# Reading mutations in a minibinder against a DUF2947 domain-containing protein

The target was a DUF2947 domain-containing protein.

Target sequence: MNYITLDDYKKAWVFRHKDMPVSADDAANIKPMSLERAAVLWTTMVSREFDHPDFFDKTDWCGQDESYSQEVNWESAWENGDEQLPEAILAHLDWQANTTVYFCMGRDNIIETTFDVFKRNWQNFMFLADGSLLIGKKRNTVVQFLESGMAKLGEKPSA

Starting binder sequence: MKELFEKFFTFEDKEEARQFILDAAEKLGLNFDIEELIDFAERSSNNKKMKEAIKSHAEELAKNQ

Predicted complex (target, then binder):
């Protein structure tokens, strides 16, 4: 009830394409959430007011400039086909390989995986959505990926 | 469908490219969500691997229709 199978995920083809292969072991750890679980996580950790990252404003922490300390370009690395996320993003997150991460594309569209699986397959994840928020379970650092090609590096508010 | 998306990526104007695919899809009677495929194609314009992925996926969808 918390997850649907990757095969049932509407955009699953993004993870099966031969030009961007995802290993069978990694695919087993890519877990799209059910609508119910996604909504609970989104309203609890992301936004009570808005359903999509495009609509964040100052009423939610995600839309507040104070939540973010740095902005870096992700799109150049993605366009070049780089295997690794930009180093500034990796340094900001500073997460362990087995950290549970949530790739949040909207209130009803969240994928759970581990940080190492996300890092190995970041090209596929970024192809999947125009804008997204990457958060880690029990972690304060966040990255918001923007359609503009920039990533905002930030932290959840304390308390 | 592959050939249509190959031409799609040659347009300089996004709206012309989008309308070209929409017109072709209507003429061909395609029954899959072409709007979503166009959205993916528009995101792919500057990534060689992603352009190939979208062309291959479009061909697969057309064959399975």
């Amino acid at each position: 009830m918390n997850y649907i199978t990757l095969d049932d995920y509407k955009k699953a083809w993004v993870f099966r394409h031969k030009d961007m292969p995802v290993s069978a072991d990694d695919a087993a750890n890519i877990k799209p959430m059910s609508l119910e679980r996604a909504a609970v996580l989104w309203t609890t950790m992301v936004s009570r007011e808005f359903d999509h990252p495009d609509f964040f404003d100052k009423t939610d922490w995600c839309g507040q400039d104070e939540s973010y300390s740095q902005e870096v370009n992700w799109e150049s690395a993605w366009e070049n086909g780089d295997e690794q996320l930009p180093e500034a993003i990796l340094a900001h997150l500073d997460w362990q390989a087995n950290t549970t991460v949530y790739f949040c594309m909207g209130r009803d569209n969240i994928i759970e995986t581990t940080f190492d699986v996300f890092k190995r397959n970041w090209q596929n994840f970024m192809f999947l959505a125009d804008g997204s928020l990457l958060i880690g379970k029990k972690r304060n650092t966040v990255v918001q990926f923007l359609e503009s090609g920039m990533a905002k590096l930030g932290e959840k508010p304390s308390a | 469908m592959k050939e249509l998306f190959e031409k799609f990526f040659t347009f300089e104007d996004k709206e012309e490219a989008r309308q070209f695919i929409l017109d072709a899809a209507e003429k061909l009677g395609l029954n899959f969500d072409i709007e979503e495929l166009i959205d993916f194609a528009e995101r792919s314009s500057n990534n060689k691997k992603m352009k190939e992925a979208i062309k291959s996926h479009a061909e697969e969808l057309a064959k399975n229709q």

All structures and outcomes below were computed rather than measured, so they are plausible but unconfirmed predictions.

## 1. N to Q at position 47

The first mutant changed N to Q at position 47, in a binder loop, and came out behind the starting design in the prediction. Glutamine keeps the amide and extends it by one carbon. Neither design had a reliable placement on the target, so contacts could not explain the difference. The starting design remained the baseline.

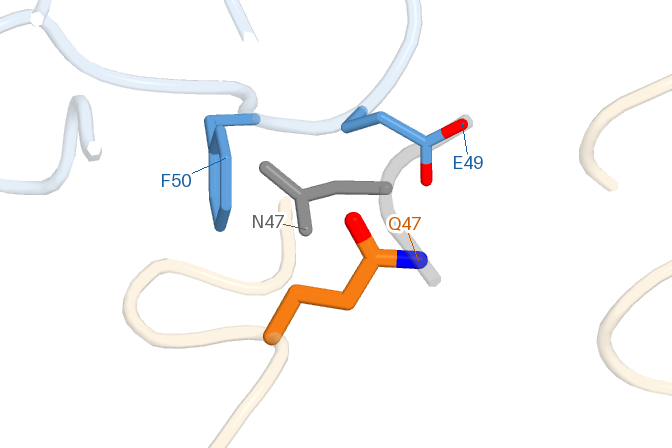
N to Q at position 47 near target E49 and F50, with the old binder superimposed on the new pose (old side chain gray, new orange, target residues blue). Each close-up shows one of several predicted models, with close polar atoms joined by dashes; some don't hold up in repeat predictions, and the text doesn't count them.

## 2. K to R at position 49

Changing K to R at position 49, in the binder's fourth helix, was predicted to be harmless but brought no gain. Both side chains are long and positive, which may be why little changed. The binding pose stayed uncertain, and lysine was kept.

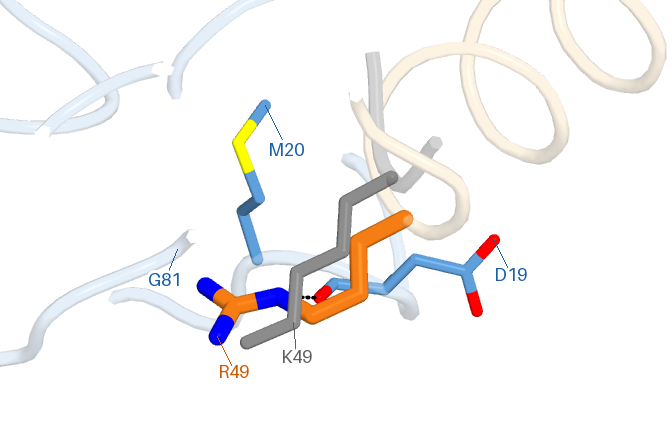
K to R at position 49, with target D19, M20 and G81.

## 3. A to K at position 53 and H to L at position 57

This mutant combined A to K at position 53 with H to L at position 57 and was predicted to bind worse. The fourth helix gained a long, charged side chain and lost a ring capable of hydrogen bonding. With no dependable pose, and both mutations made together, the cause remained open.

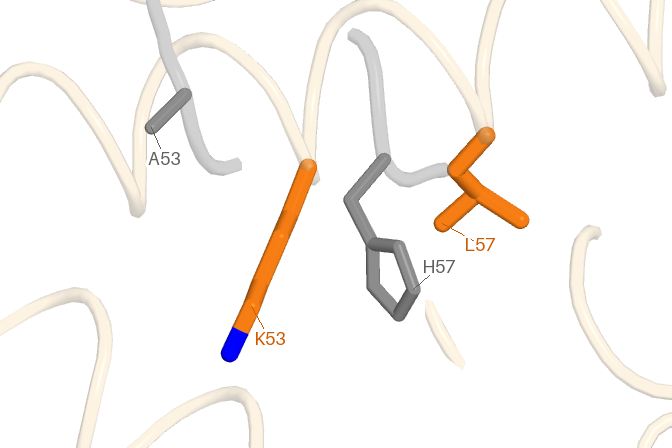
A to K at position 53 and H to L at position 57, with the old binder overlaid on the new pose and no target residue nearby.

## 4. E to Y at position 52

E to Y at position 52 was predicted to be harmful. It exchanged a negative charge on the fourth helix for a bulky aromatic ring. The binder's position was too uncertain to assign partners to either side chain.

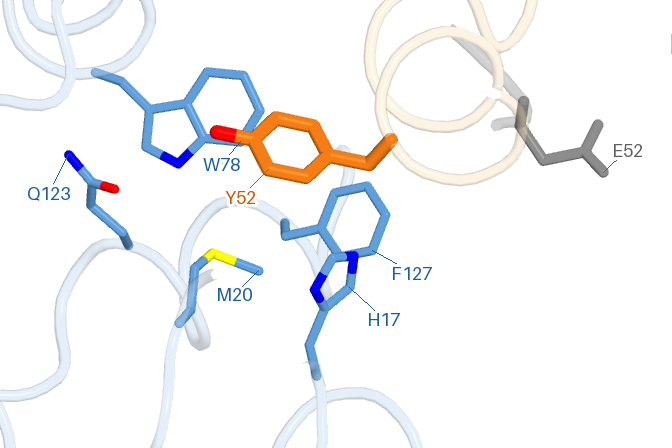
E to Y at position 52 near target H17, M20, W78, Q123 and F127, with the old binder overlaid on the new pose.

## 5. R to E at position 43 and A to K at position 53

Pairing R to E at position 43 with A to K at position 53 gave what was expected to be a weaker binder. The first mutation reversed a charge on the third helix, and the second added one to the fourth. No trustworthy pose emerged. Binder K53 had now appeared in two losing mutants, but never alone, so it could not be singled out.

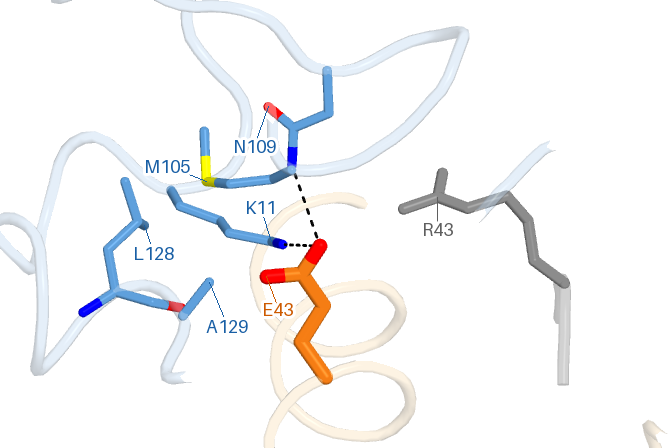
R to E at position 43 near target K11, M105, N109, L128 and A129, with the old binder overlaid on the new pose.

## 6. H to V at position 57

On its own, H to V at position 57 came out behind in the prediction. Valine branches close to the backbone, tends to suit helices poorly and has no polar side-chain atoms. Any of these might have mattered, but there were no reliable contacts to consult.

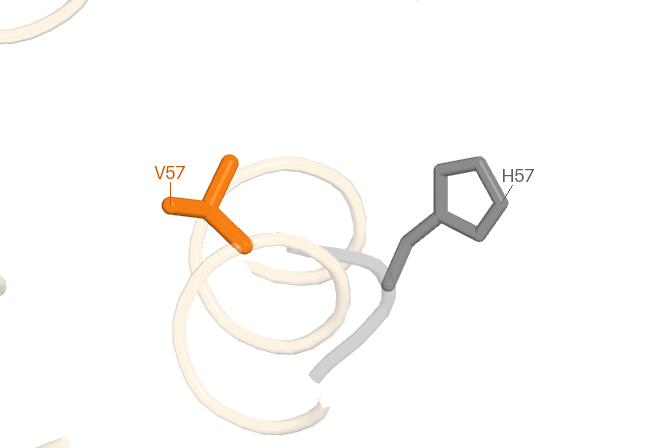
H to V at position 57, with the old binder overlaid on the new pose and no target residue close enough to show.

## 7. M to E at position 50

The mutant with M to E at position 50 was predicted to bind worse. A flexible hydrophobic side chain on the fourth helix became a carboxylate, which is costly to bury. That was only a possible reason, since neither design settled convincingly on the target.

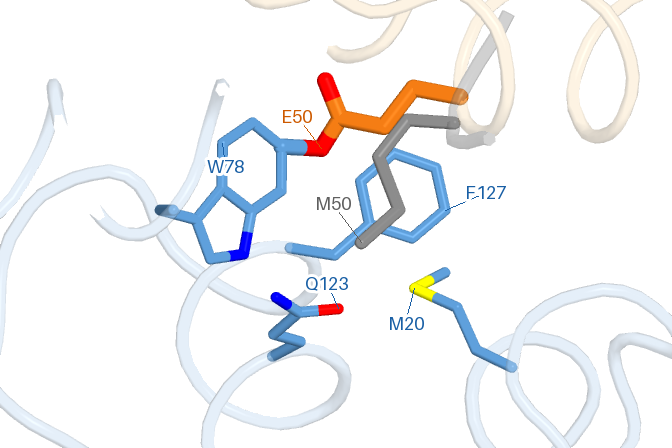
M to E at position 50, with target M20, W78, Q123 and F127.

## 8. E to R at position 52

A charge reversal, E to R at position 52, was predicted to be harmful. Like tyrosine, arginine left the pose unresolved. A positive charge here was therefore not enough to help this baseline.

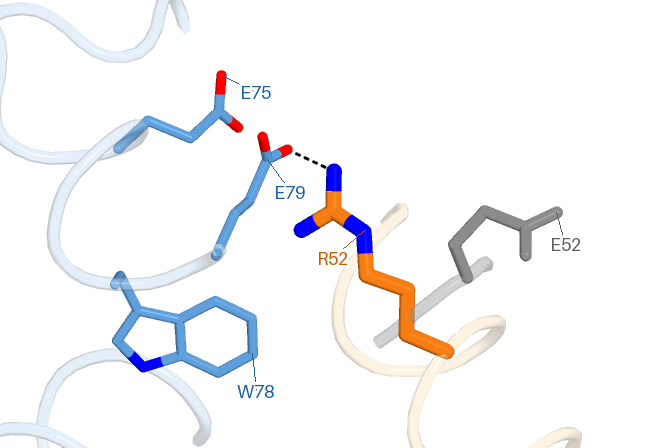
E to R at position 52 near target E75, W78 and E79, with the old binder overlaid on the new pose.

## 9. N to L at position 47

With N to L at position 47, the design was expected to be a weaker binder. Leucine is close to asparagine in size but lacks the amide. As glutamine had also lost, the loop may have preferred both the length and the polarity of asparagine, though no dependable contacts supported this.

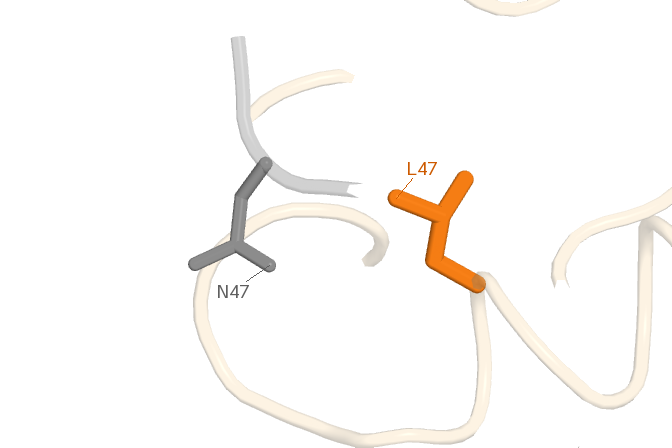
N to L at position 47, with the old binder overlaid on the new pose and no target residue in range.

## 10. F to Y at position 40 and I to L at position 54

Together, F to Y at position 40 and I to L at position 54 came out behind in the prediction. One added a hydroxyl to a ring on the third helix, and the other moved a branch point on the fourth. Their effects could not be separated, and the pose remained doubtful. The starting design was still the baseline.

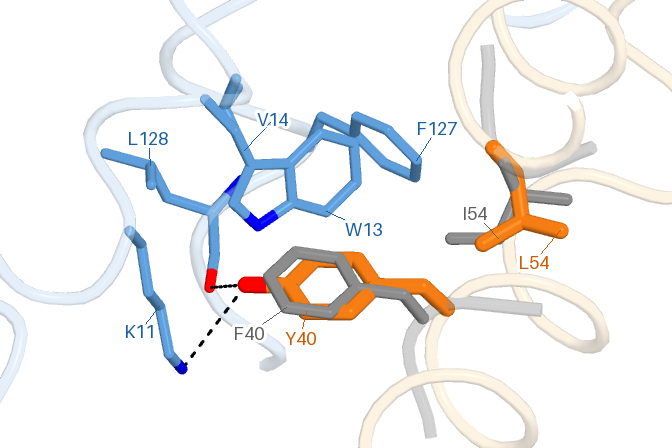
F to Y at position 40 and I to L at position 54, with target K11, W13, V14, F127 and L128.

## 11. S to A at position 44

After S to A at position 44, the modelled interface improved greatly. The binder now took up a well-defined position, with A44 on its third helix resting against target F127.

Alanine is serine without the hydroxyl. Removing that group probably spared the cost of burying a polar atom against a hydrophobic ring, and alanine's preference for helices may also have helped. This mutant became the baseline.

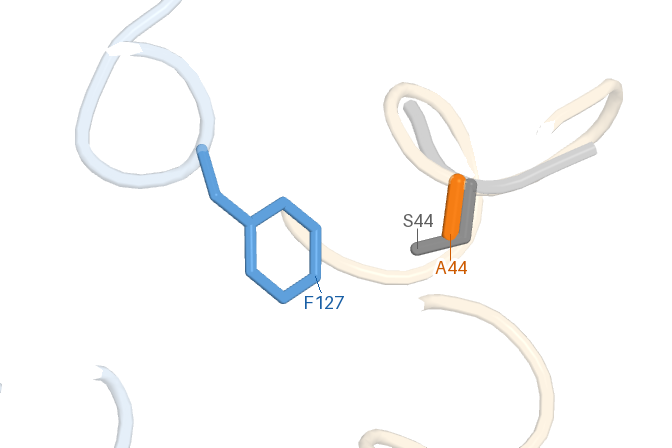
S to A at position 44, with target F127.

## 12. R to W at position 43 and H to M at position 57

The mutant carrying R to W at position 43 and H to M at position 57 was predicted to bind far worse. In the baseline, binder R43 formed a salt bridge with target D130, hydrogen-bonded to the backbone of target F127 and L128, and lay against target F127, A129 and D130, despite the nearby positive charge of target K11. Binder H57 both packed against and hydrogen-bonded to target W13.

The mutant lost its defined pose. Tryptophan cannot supply arginine's charge, and methionine is a poor hydrogen-bonding partner, so either mutation could have been responsible. Both were discarded.

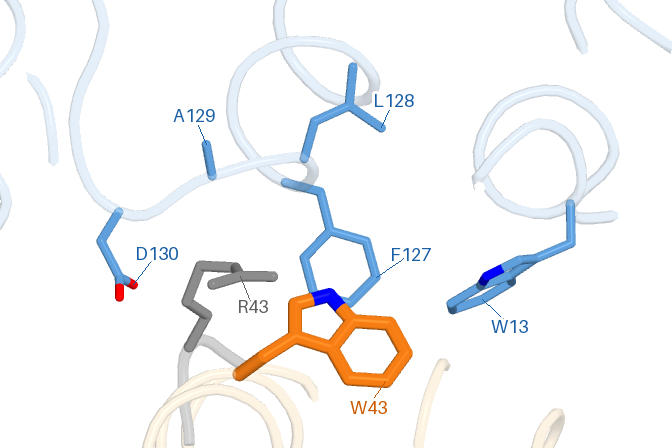
R to W at position 43 near target W13, F127, L128, A129 and D130, with the mutant overlaid on the earlier pose.

## 13. E to D at position 36

E to D at position 36, on the third helix, was predicted to be helpful. Binder E36 had leaned on target K10 and formed a salt bridge with it, whereas D36 paired with target K11.

The charge was unchanged, but the side chain was one carbon shorter. Because target K11 lay close to binder R43, placing an acid beside it may have eased the repulsion between them. D36 joined A44 in the baseline.

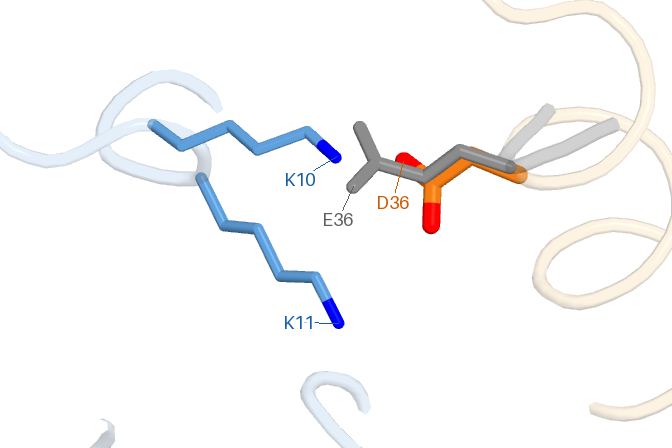
E to D at position 36, with target K10 and K11.

## 14. H to F at position 57

H to F at position 57 came out far behind in the prediction. Binder H57 had offered target W13 both a packing surface and a hydrogen bond, and with phenylalanine the binder could no longer be placed reliably.

Phenylalanine retains a flat ring but is larger and lacks ring nitrogens, suggesting that histidine's polarity or exact fit mattered. The losing mutants with valine, leucine and methionine here were consistent with that reading, although the last two carried other mutations. Histidine stayed.

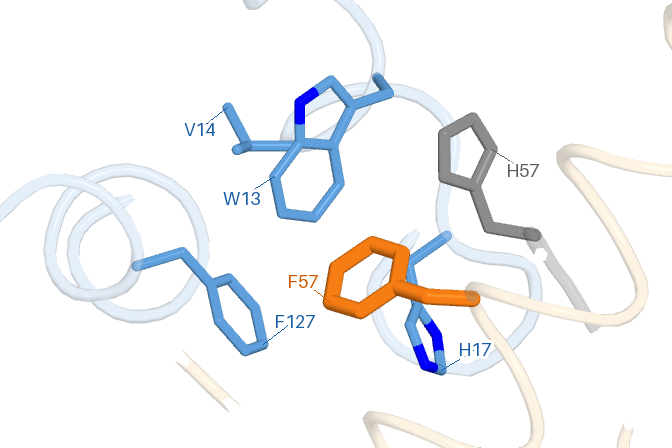
H to F at position 57, with target W13, V14, H17 and F127.

## 15. E to K at position 52 and I to L at position 54

With E to K at position 52 and I to L at position 54, the design was expected to be a much stronger binder. Binder E52 had only grazed target D19, another acid, while K52 lay against it and formed a salt bridge. Binder I54 had packed against target W13, while L54 made only light contact with target W13 and F127.

Contacts also shifted elsewhere. Binder R43 gained a backbone hydrogen bond with target W78, and binder N46 gained hydrogen bonds to target E75 and W78. Packing was lost between binder N47 and target E79, and between binder K49 and target M20.

The new charge pairing was an attractive explanation, but neither mutation was tested alone. Arginine at position 52 had lost earlier, as had L54 alongside Y40. Those mutants lacked A44 and a settled pose, so any benefit may have depended on the surrounding sequence. Both mutations entered the baseline.

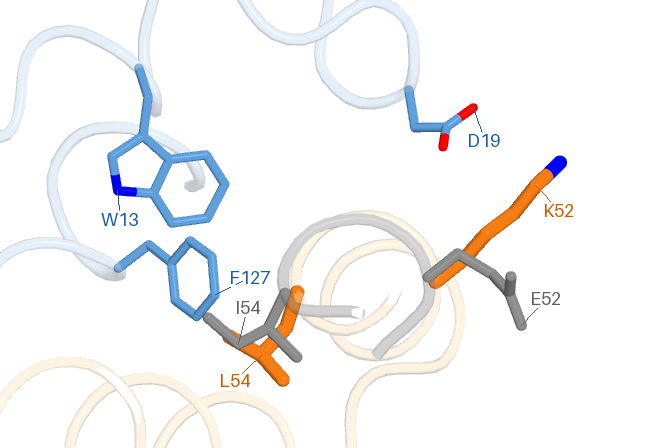
E to K at position 52 and I to L at position 54, with target W13, D19 and F127.

## 16. L to N at position 54

The modelled interface deteriorated sharply with L to N at position 54. Binder L54 had merely brushed target W13 and F127, yet asparagine left the design without a reliable pose. Such light contacts hardly explained so large a loss. Leucine, like isoleucine, may have supported hydrophobic packing that held the fourth helix in place, and asparagine is also a poorer helix former. Leucine was retained.

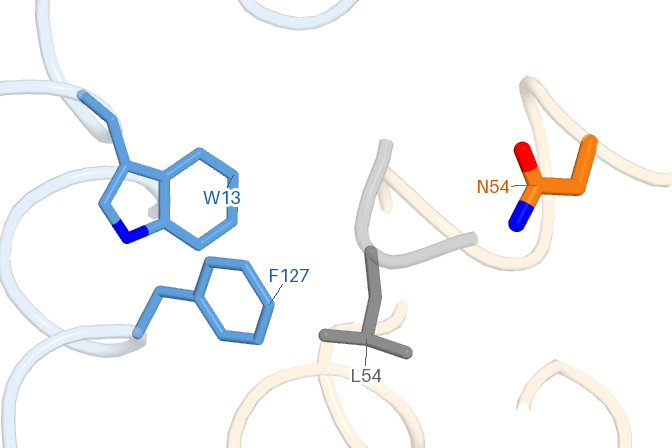
L to N at position 54 near target W13 and F127, with the mutant overlaid on the earlier pose.

## The best design and what the predictions favor

Mutant 15 was the best overall and was predicted to bind far better than the starting design. It carried E to D at position 36, S to A at position 44, E to K at position 52 and I to L at position 54.

Final binder sequence: MKELFEKFFTFEDKEEARQFILDAAEKLGLNFDIEDLIDFAERASNNKKMKKALKSHAEELAKNQ

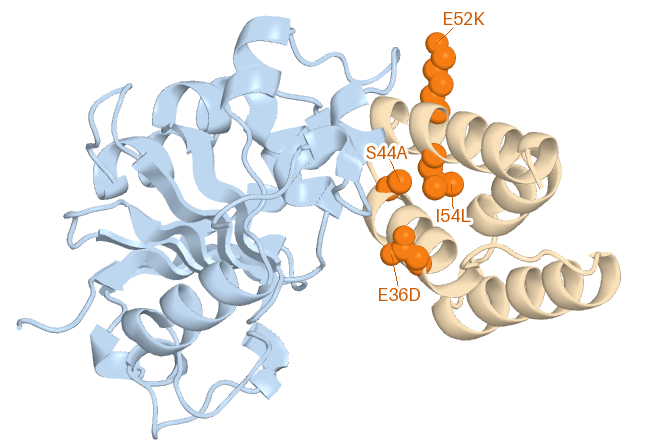
The whole final complex, with the target pale blue, the binder pale orange and side chains that differ from the start as orange spheres.

The predictions favor a hydrophobic center around target F127. In the final model, binder F40, A44 and M50 all met that ring, with F40 also reaching target K11, W13 and V14, and M50 reaching target M20, W78 and Q123. Small, nonpolar alanine is preferred at position 44, with a hydrophobic residue such as leucine at position 54.

Around this center, they favor matched charges: binder D33 and D36 for target K10 and K11, binder R43 for target D130, and binder K52 for target D19. Hydrogen bonds completed the modelled interface, linking binder N46 to target E75, W78 and E79, binder N47 to target W78 and Q123, binder A53 and S56 to target H17, and binder H57 to target W13. Positions 33, 46 and 56 were never mutated, so their roles rest on modelled contacts alone.

The predictions argue against serine at position 44, glutamate at 50 and asparagine at 54, and against replacing binder N47 with glutamine or leucine, or binder H57 with a hydrophobic residue. They also lean toward keeping binder F40, R43 and A53, although these were only changed alongside other mutations.